The starting design was an 81-residue minibinder that lay against its target, a phage ABA sandwich domain-containing protein, mainly through a helix, its third strand and its C-terminal tail.

Target sequence: MIHLIDRLHDAKETLAPVQSRYRVVFEDPAHPDVPACVLVPDPNWLACALAGGILPPVETYIRDREIEERFMAEHPGETFRWSEHGGASHPYADPIPAMTEEEAIEYLIQKDIPPRVWRDYRGNRCILRIVPVELVPSDRSFRNAWRVAQDIEEEMAA

Starting binder sequence: GYIDRIEIELEARKSEEDPGYYEVTITVTVYYDGDPDYYLPKEVTIPVPGDGDDPDDVYNDEFYDDLELVLDFGLLPQYEV

This is the structural model for those sequences.
Amino acid sequence: MIHLIDRLHDAKETLAPVQSRYRVVFEDPAHPDVPACVLVPDPNWLACALAGGILPPVETYIRDREIEERFMAEHPGETFRWSEHGGASHPYADPIPAMTEEEAIEYLIQKDIPPRVWRDYRGNRCILRIVPVELVPSDRSFRNAWRVAQDIEEEMAA
Amino acid sequence: GYIDRIEIELEARKSEEDPGYYEVTITVTVYYDGDPDYYLPKEVTIPVPGDGDDPDDVYNDEFYDDLELVLDFGLLPQYEV
């Protein structure tokens, strides 16, 4: 087995960074007065995600009591891996295969965005959008007024 | 949400499976603004060569290079407000 750190060292030496075509914009419903946050996939990280055989399963990073309880309630009698390890001394061993950029974005959402923003995603109001990079203003003069673009949803639904 | 603070913890212990190695667990806890009860811990464990009796001897330049990779490629969030 090749350890995560060895895979990362090799990737740093061999992979060119990849600029994402997307951004993730979101608002935290617990803080409705805070402007939209923007996730910008790290180009070196994205290169790893697209190449495959480097990154661990996203569950390696998600140690959230509510996610564990919810998953166990939906799958009674199953033991999911991070709960079996209980903070085991080794990372989740098998790297995942190459992801599409869209799959890599979903991975980052789970890894980095608070679950209260995305966990109730199915059928519920969502204040998280994956948008082309061109839709995020480069001019930050009004950064404090940024909100998730409802106009995009209305335009696309029409 | 935006991030209030990030805490990083390091714990080294001798490997029970691989003589000549320590296992260093790196734990990052992200705390979110105004919500002290809502936080996301993440951790990874990496093997680090070491044959001494003092686990603190593993925290050398090579380890900190490894730490930077693990932080940048996994444990640190990639968004900002």

On the binder's helix, Leu69 and Phe73 covered a largely nonpolar patch around target Leu8. Lys42, on the third strand, formed a salt bridge with target Asp112, while Gln78 and Glu80 in the tail paired their backbone with target Val40 and Val38. All structures and effects on binding were computed, not measured. Each design was made from, and compared with, the best binder so far, called the reference.

Replacing leucine 75 with tyrosine in the binder's helix was computed to be probably unfavorable. Both side chains rested against target Tyr61, so the larger ring found no new partner, but the contacts gave no clear reason for a loss. The starting design remained the reference.

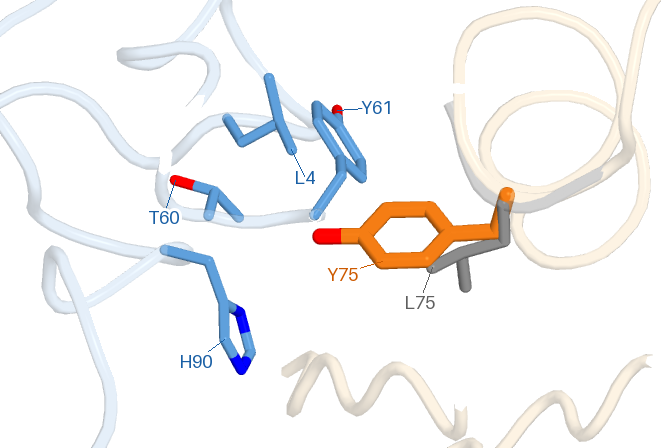
Leucine 75 to tyrosine, with the old side chain in gray, the new one in orange, and target Leu4, Thr60, Tyr61 and His90 in blue. Only one of the repeated predictions is pictured each time, with dashes for its possible hydrogen bonds; the text follows the consensus of the predictions, so the two can differ.

At the same position, leucine 75 to arginine was computed to be strongly unfavorable. Leucine had lain against target Tyr61, whereas the arginine design could not be placed reliably. A positive charge may be poorly tolerated near target Lys111, though no dependable structure supported that inference.

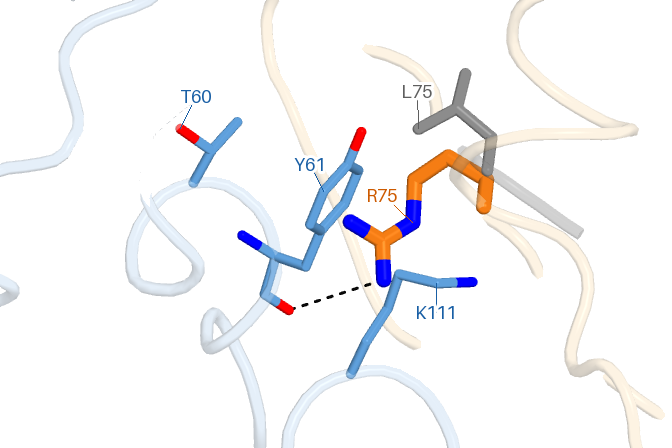
Leucine 75 to arginine, with target Thr60, Tyr61 and Lys111.

The next design combined tyrosine 32 to glutamine with proline 77 to alanine, and the computed effect was unfavorable. Tyr32, on the binder's second strand, had leaned on target Pro114, but glutamine found no lasting partner. In the tail, alanine preserved proline's contact with target Asp112. Binder Tyr38 also lost its packing against target Pro114 and Arg116, as did binder Lys42 against target Tyr61. The ring at position 32 may have steadied this edge of the interface, although neither replacement was tested alone.

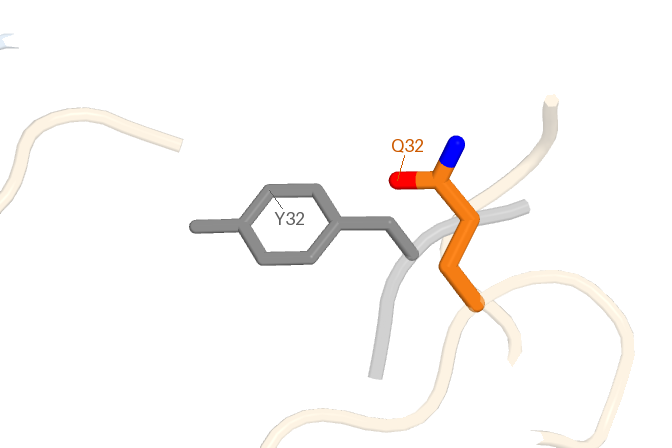
Tyrosine 32 to glutamine, with the old binder laid onto the new pose.

Phenylalanine 73 to tryptophan, together with leucine 76 to alanine, was computed to be unfavorable. On the helix, Phe73 had contacted target Leu8, Asn44, Trp45 and Cys48. Tryptophan gave up target Trp45 and reached target Ala11 and Lys12 instead, suggesting that it was too large to sit in the same way. In the following loop, Leu76 had only grazed the target, and alanine made a backbone hydrogen bond to target Lys111. Either replacement could have caused the loss.

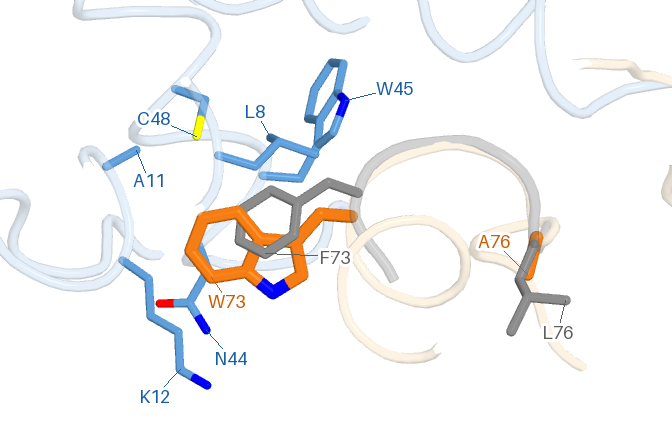
Phenylalanine 73 to tryptophan and leucine 76 to alanine, with target Leu8, Ala11, Lys12, Asn44, Trp45 and Cys48.

For tyrosine 2 to phenylalanine with valine 70 to lysine, the computed result was unfavorable. Near the binder's N-terminus, phenylalanine did not maintain the contact that tyrosine had made with target Val34. On the helix, valine had brushed target Ile5, while lysine lay against target His85. The binder as a whole adopted a different pose, which made the loss hard to assign to either site.

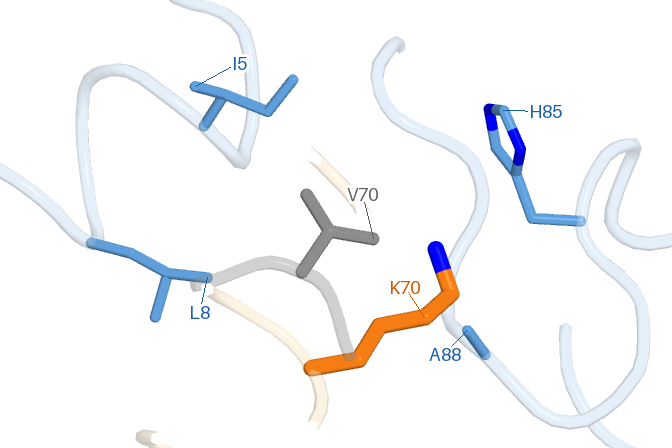
Valine 70 to lysine, with target Ile5, Leu8, His85 and Ala88.

Valine 70 to glycine and valine 81 to aspartate were jointly computed to be unfavorable. Position 70 stayed at the margin of target Ile5. The binder's last residue left target Cys37 and only skimmed target Arg140 and Arg143, forming no salt bridge. Binder Tyr79 gained a hydrogen bond to the backbone of target Asp112, and binder Glu80 met target Val40. Lost nonpolar packing, or glycine's tendency to weaken a helix, may have outweighed these gains.

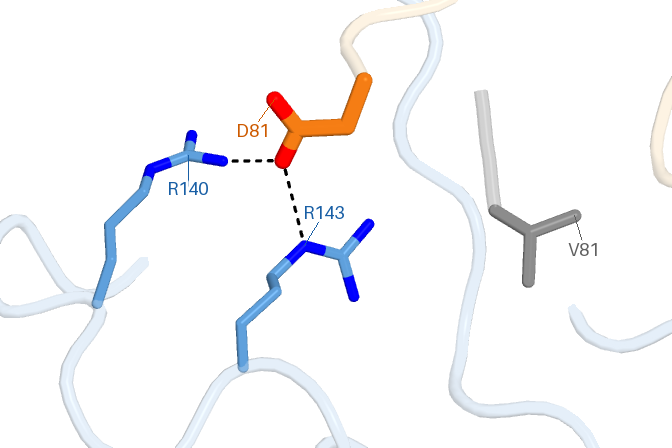
Valine 81 to aspartate, with target Arg140 and Arg143 and the old binder laid onto the new pose.

Within the helix, valine 70 to serine plus glycine 74 to proline was computed to be unfavorable. Serine, like valine, scarcely reached target Ile5. Proline added packing against target Leu8 and Tyr61, and binder Tyr32 met target His31, but the backbone hydrogen bond from position 74 to target Lys111 disappeared. Proline's rigid ring may have distorted the end of the helix, though serine could also have contributed.

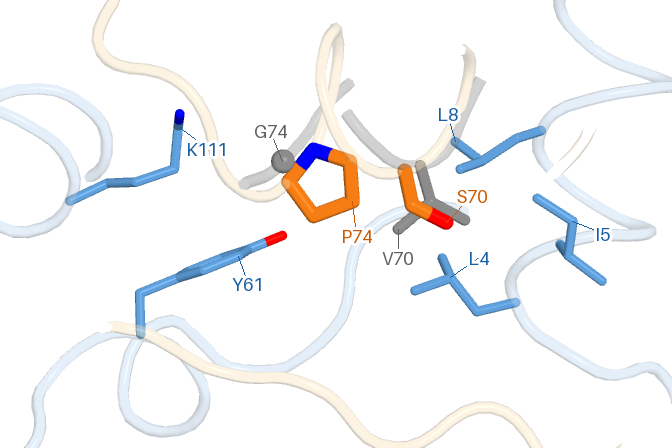
Glycine 74 to proline and valine 70 to serine, with target Leu4, Ile5, Leu8, Tyr61 and Lys111.

A design carrying threonine 45 to serine and tyrosine 79 to tryptophan was computed to be about neutral. Position 45, on the third strand, hardly engaged the target in either form. In the tail, tryptophan retained target Phe26 and Asp112, exchanged target Leu39 for Pro114, and hydrogen-bonded to the Asp112 backbone. Binder Glu80 met target Val40, and binder Val81 traded target Cys37 for a backbone hydrogen bond to target Arg140. These shifts appeared to cancel, and the reference stood.

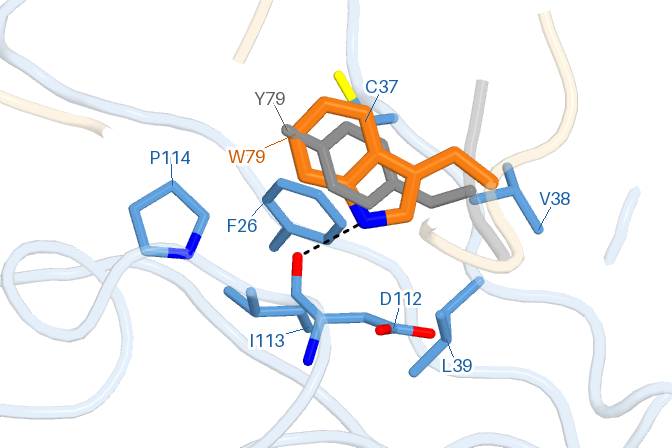
Tyrosine 79 to tryptophan, with target Phe26, Cys37, Leu39, Asp112 and Pro114.

On the third strand, leucine 40 to isoleucine with lysine 42 to arginine made little computed difference and was not adopted. Isoleucine kept target Pro115 and added target Arg63 and Pro114. Arginine preserved the salt bridge to target Asp112 and the hydrogen bond to the backbone of target Lys111. However, it lost lysine's packing against target Tyr61 and Lys111 and sat near the latter's positive charge, perhaps offsetting any gain.

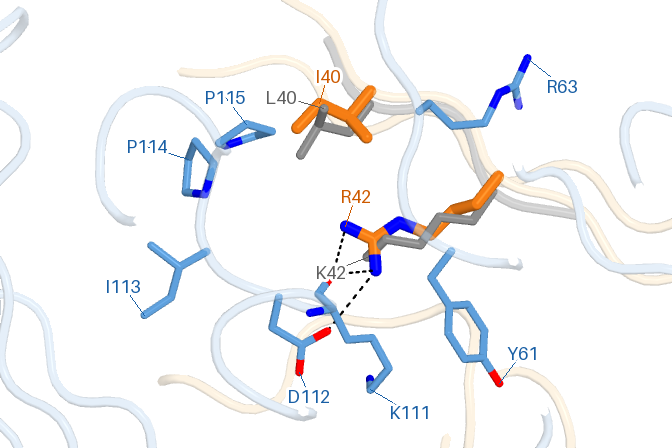
Lysine 42 to arginine and leucine 40 to isoleucine, with target Tyr61, Arg63, Lys111, Asp112, Pro114 and Pro115.

Phenylalanine 73 to leucine, made alone, was computed to be favorable. Leucine held on to target Leu8, Asn44 and Trp45 and released target Cys48. Because the gain came without a new partner, a smaller, more flexible nonpolar side chain probably fitted this patch with less strain, in keeping with the earlier tryptophan design. This design became the reference.

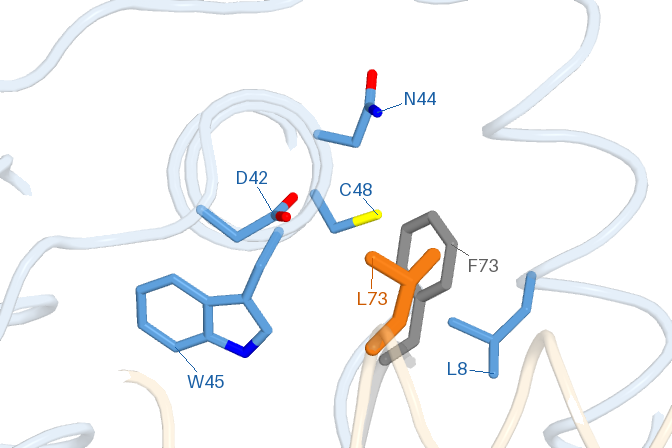
Phenylalanine 73 to leucine, with target Leu8, Asp42, Asn44, Trp45 and Cys48.

With binder Leu73 in place, leucine 69 to lysine and valine 70 to isoleucine were together computed to be strongly unfavorable. Leu69 had spanned Ile5, Leu8 and His9 on the target's first helix, whereas lysine kept only His9. Isoleucine settled against target Ile5 more fully than valine had. Elsewhere, binder Tyr38 gained a hydrogen bond to target Arg116, but binder Arg13 and Lys42 approached the like charges of target Arg81 and Lys111. Putting a charge in place of the nonpolar cover at position 69 seemed the likeliest cause, although it was not isolated.

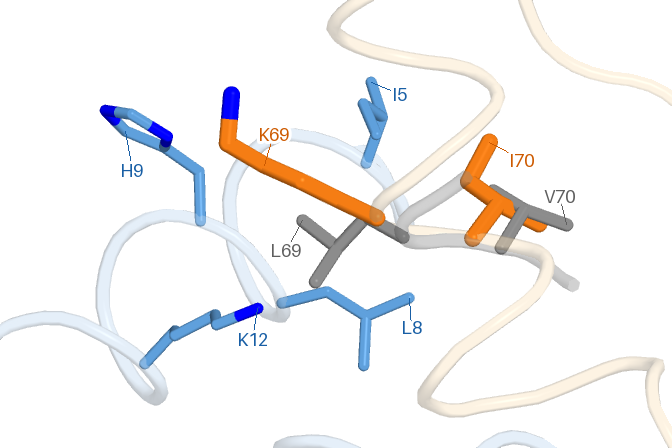
Leucine 69 to lysine and valine 70 to isoleucine, with target Ile5, Leu8, His9 and Lys12.

Proline 41 to valine combined with glycine 74 to valine was computed to be favorable. In the reference, Pro41 made only glancing contact from the third strand. Valine, which has the amide hydrogen that proline lacks, formed a backbone-to-backbone hydrogen bond with target Arg63 and packed against it. On the helix, Val74 reached target Leu8 and Tyr61 while keeping the backbone bond to target Lys111 that proline had lost there. Binder Asp33 and Tyr39 gained packing with target His31 and Arg65, while binder Leu75 left target Tyr61. Either valine could explain the gain, and both were carried into the new reference.

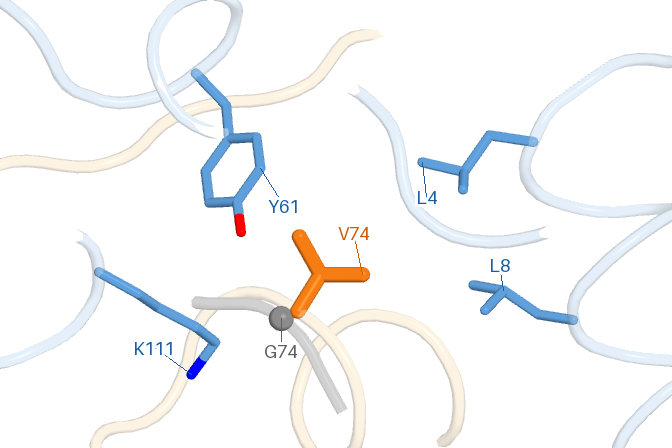
Glycine 74 to valine, with target Leu4, Leu8, Tyr61 and Lys111.

Leucine 76 to tyrosine with valine 81 to tyrosine was computed to be roughly neutral and was not kept. Position 76 still bonded to target Lys111 through its backbone, which suggested that its side chain mattered little. Binder Tyr81 lost valine's backbone bond to target Arg140 and lay only loosely near the target.

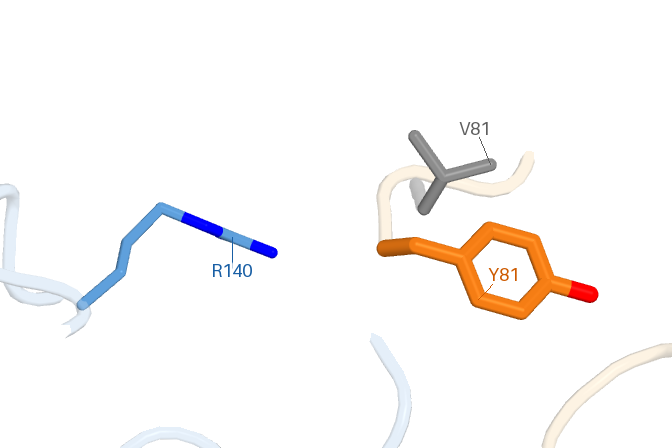
Valine 81 to tyrosine, with target Arg140.

Changing glutamate 43 to alanine and aspartate 66 to serine left predicted binding essentially unchanged. On the third strand, alanine gave up the salt bridge and packing with target Arg63 and a backbone bond to target His90, yet stayed paired with the backbone of target Tyr61. On the helix, serine reproduced aspartate's packing against target Ile5 and hydrogen bond to target His9. The salt bridge seemed to add little, and the reference was retained.

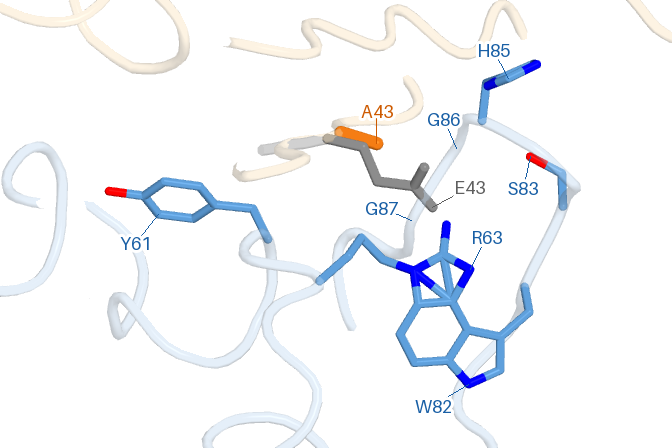
Glutamate 43 to alanine, with target Tyr61, Arg63, Trp82, Ser83 and His85.

In the tail, proline 77 to serine was computed to be about neutral. Serine stayed against target Asp112 and added a hydrogen bond to it, but neighboring binder Gln78 lost its hydrogen bond and packing with target Asp42. One polar contact had apparently been traded for another, and proline remained.

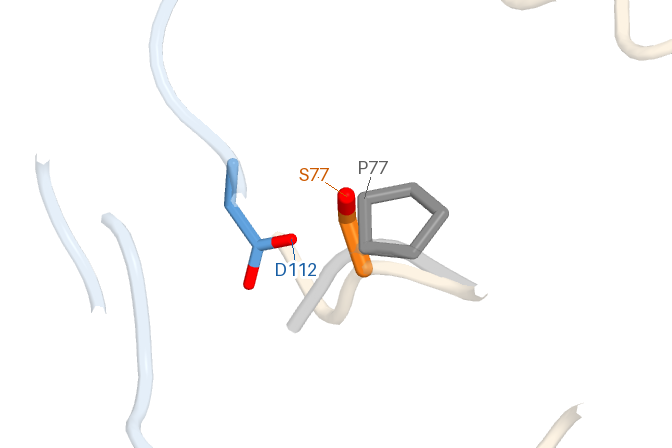
Proline 77 to serine, with target Asp112.

Glutamate 43 to isoleucine had no appreciable computed effect and was not carried forward. Isoleucine lost the salt bridge but lay against target Arg63 and Gly86, and the backbone pairing with target Tyr61 persisted. As with alanine, the result suggested that this position contributed chiefly through its main chain.

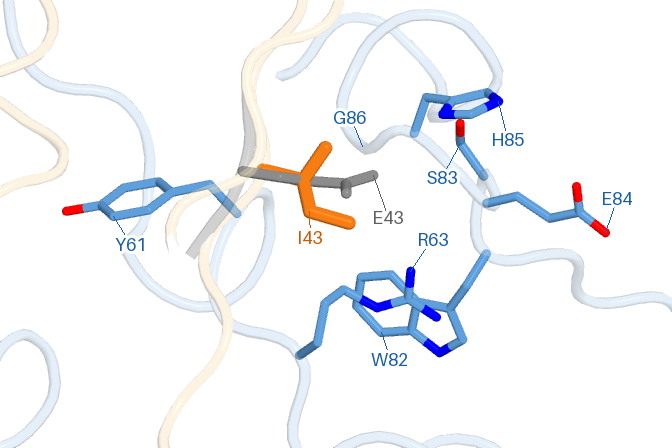
Glutamate 43 to isoleucine, with target Tyr61, Arg63, Trp82, Ser83 and Gly86.

The best design overall carried proline 41 to valine, phenylalanine 73 to leucine and glycine 74 to valine. It was computed to be far more favorable than the start, and its interface was predicted with confidence.

Final binder sequence: GYIDRIEIELEARKSEEDPGYYEVTITVTVYYDGDPDYYLVKEVTIPVPGDGDDPDDVYNDEFYDDLELVLDLVLLPQYEV

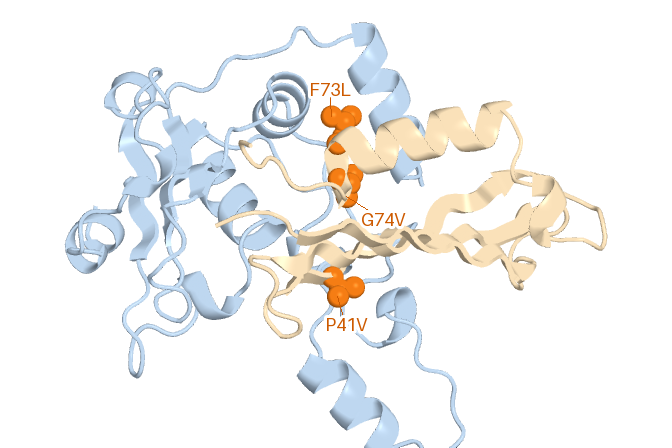
The whole final complex, with the target in pale blue, the binder in pale orange and the side chains that differ from the start as orange spheres.

Taken together, the predictions favored a binder helix that covered target Leu8 and its surroundings with moderately sized aliphatic side chains: leucine at 69 and 73, and valine at 74. They also favored a third strand whose backbone paired with target Arg63 and Tyr61 through positions 41 and 43, with valine at 41 and lysine or arginine at 42 facing target Asp112. Of the retained replacements, only Leu73 was shown to help on its own. The tail held on through the backbone of Gln78 and Glu80 and an aromatic ring at 79 against target Phe26, while binder positions 43, 45, 66, 76 and 77 accepted some variation.

The predictions disfavored arginine at 75 strongly, and probably tyrosine there too. On the less direct evidence of paired replacements, they also argued against lysine at 69, tryptophan at 73, proline at 74, and removal of the ring at 32 that rested on target Pro114.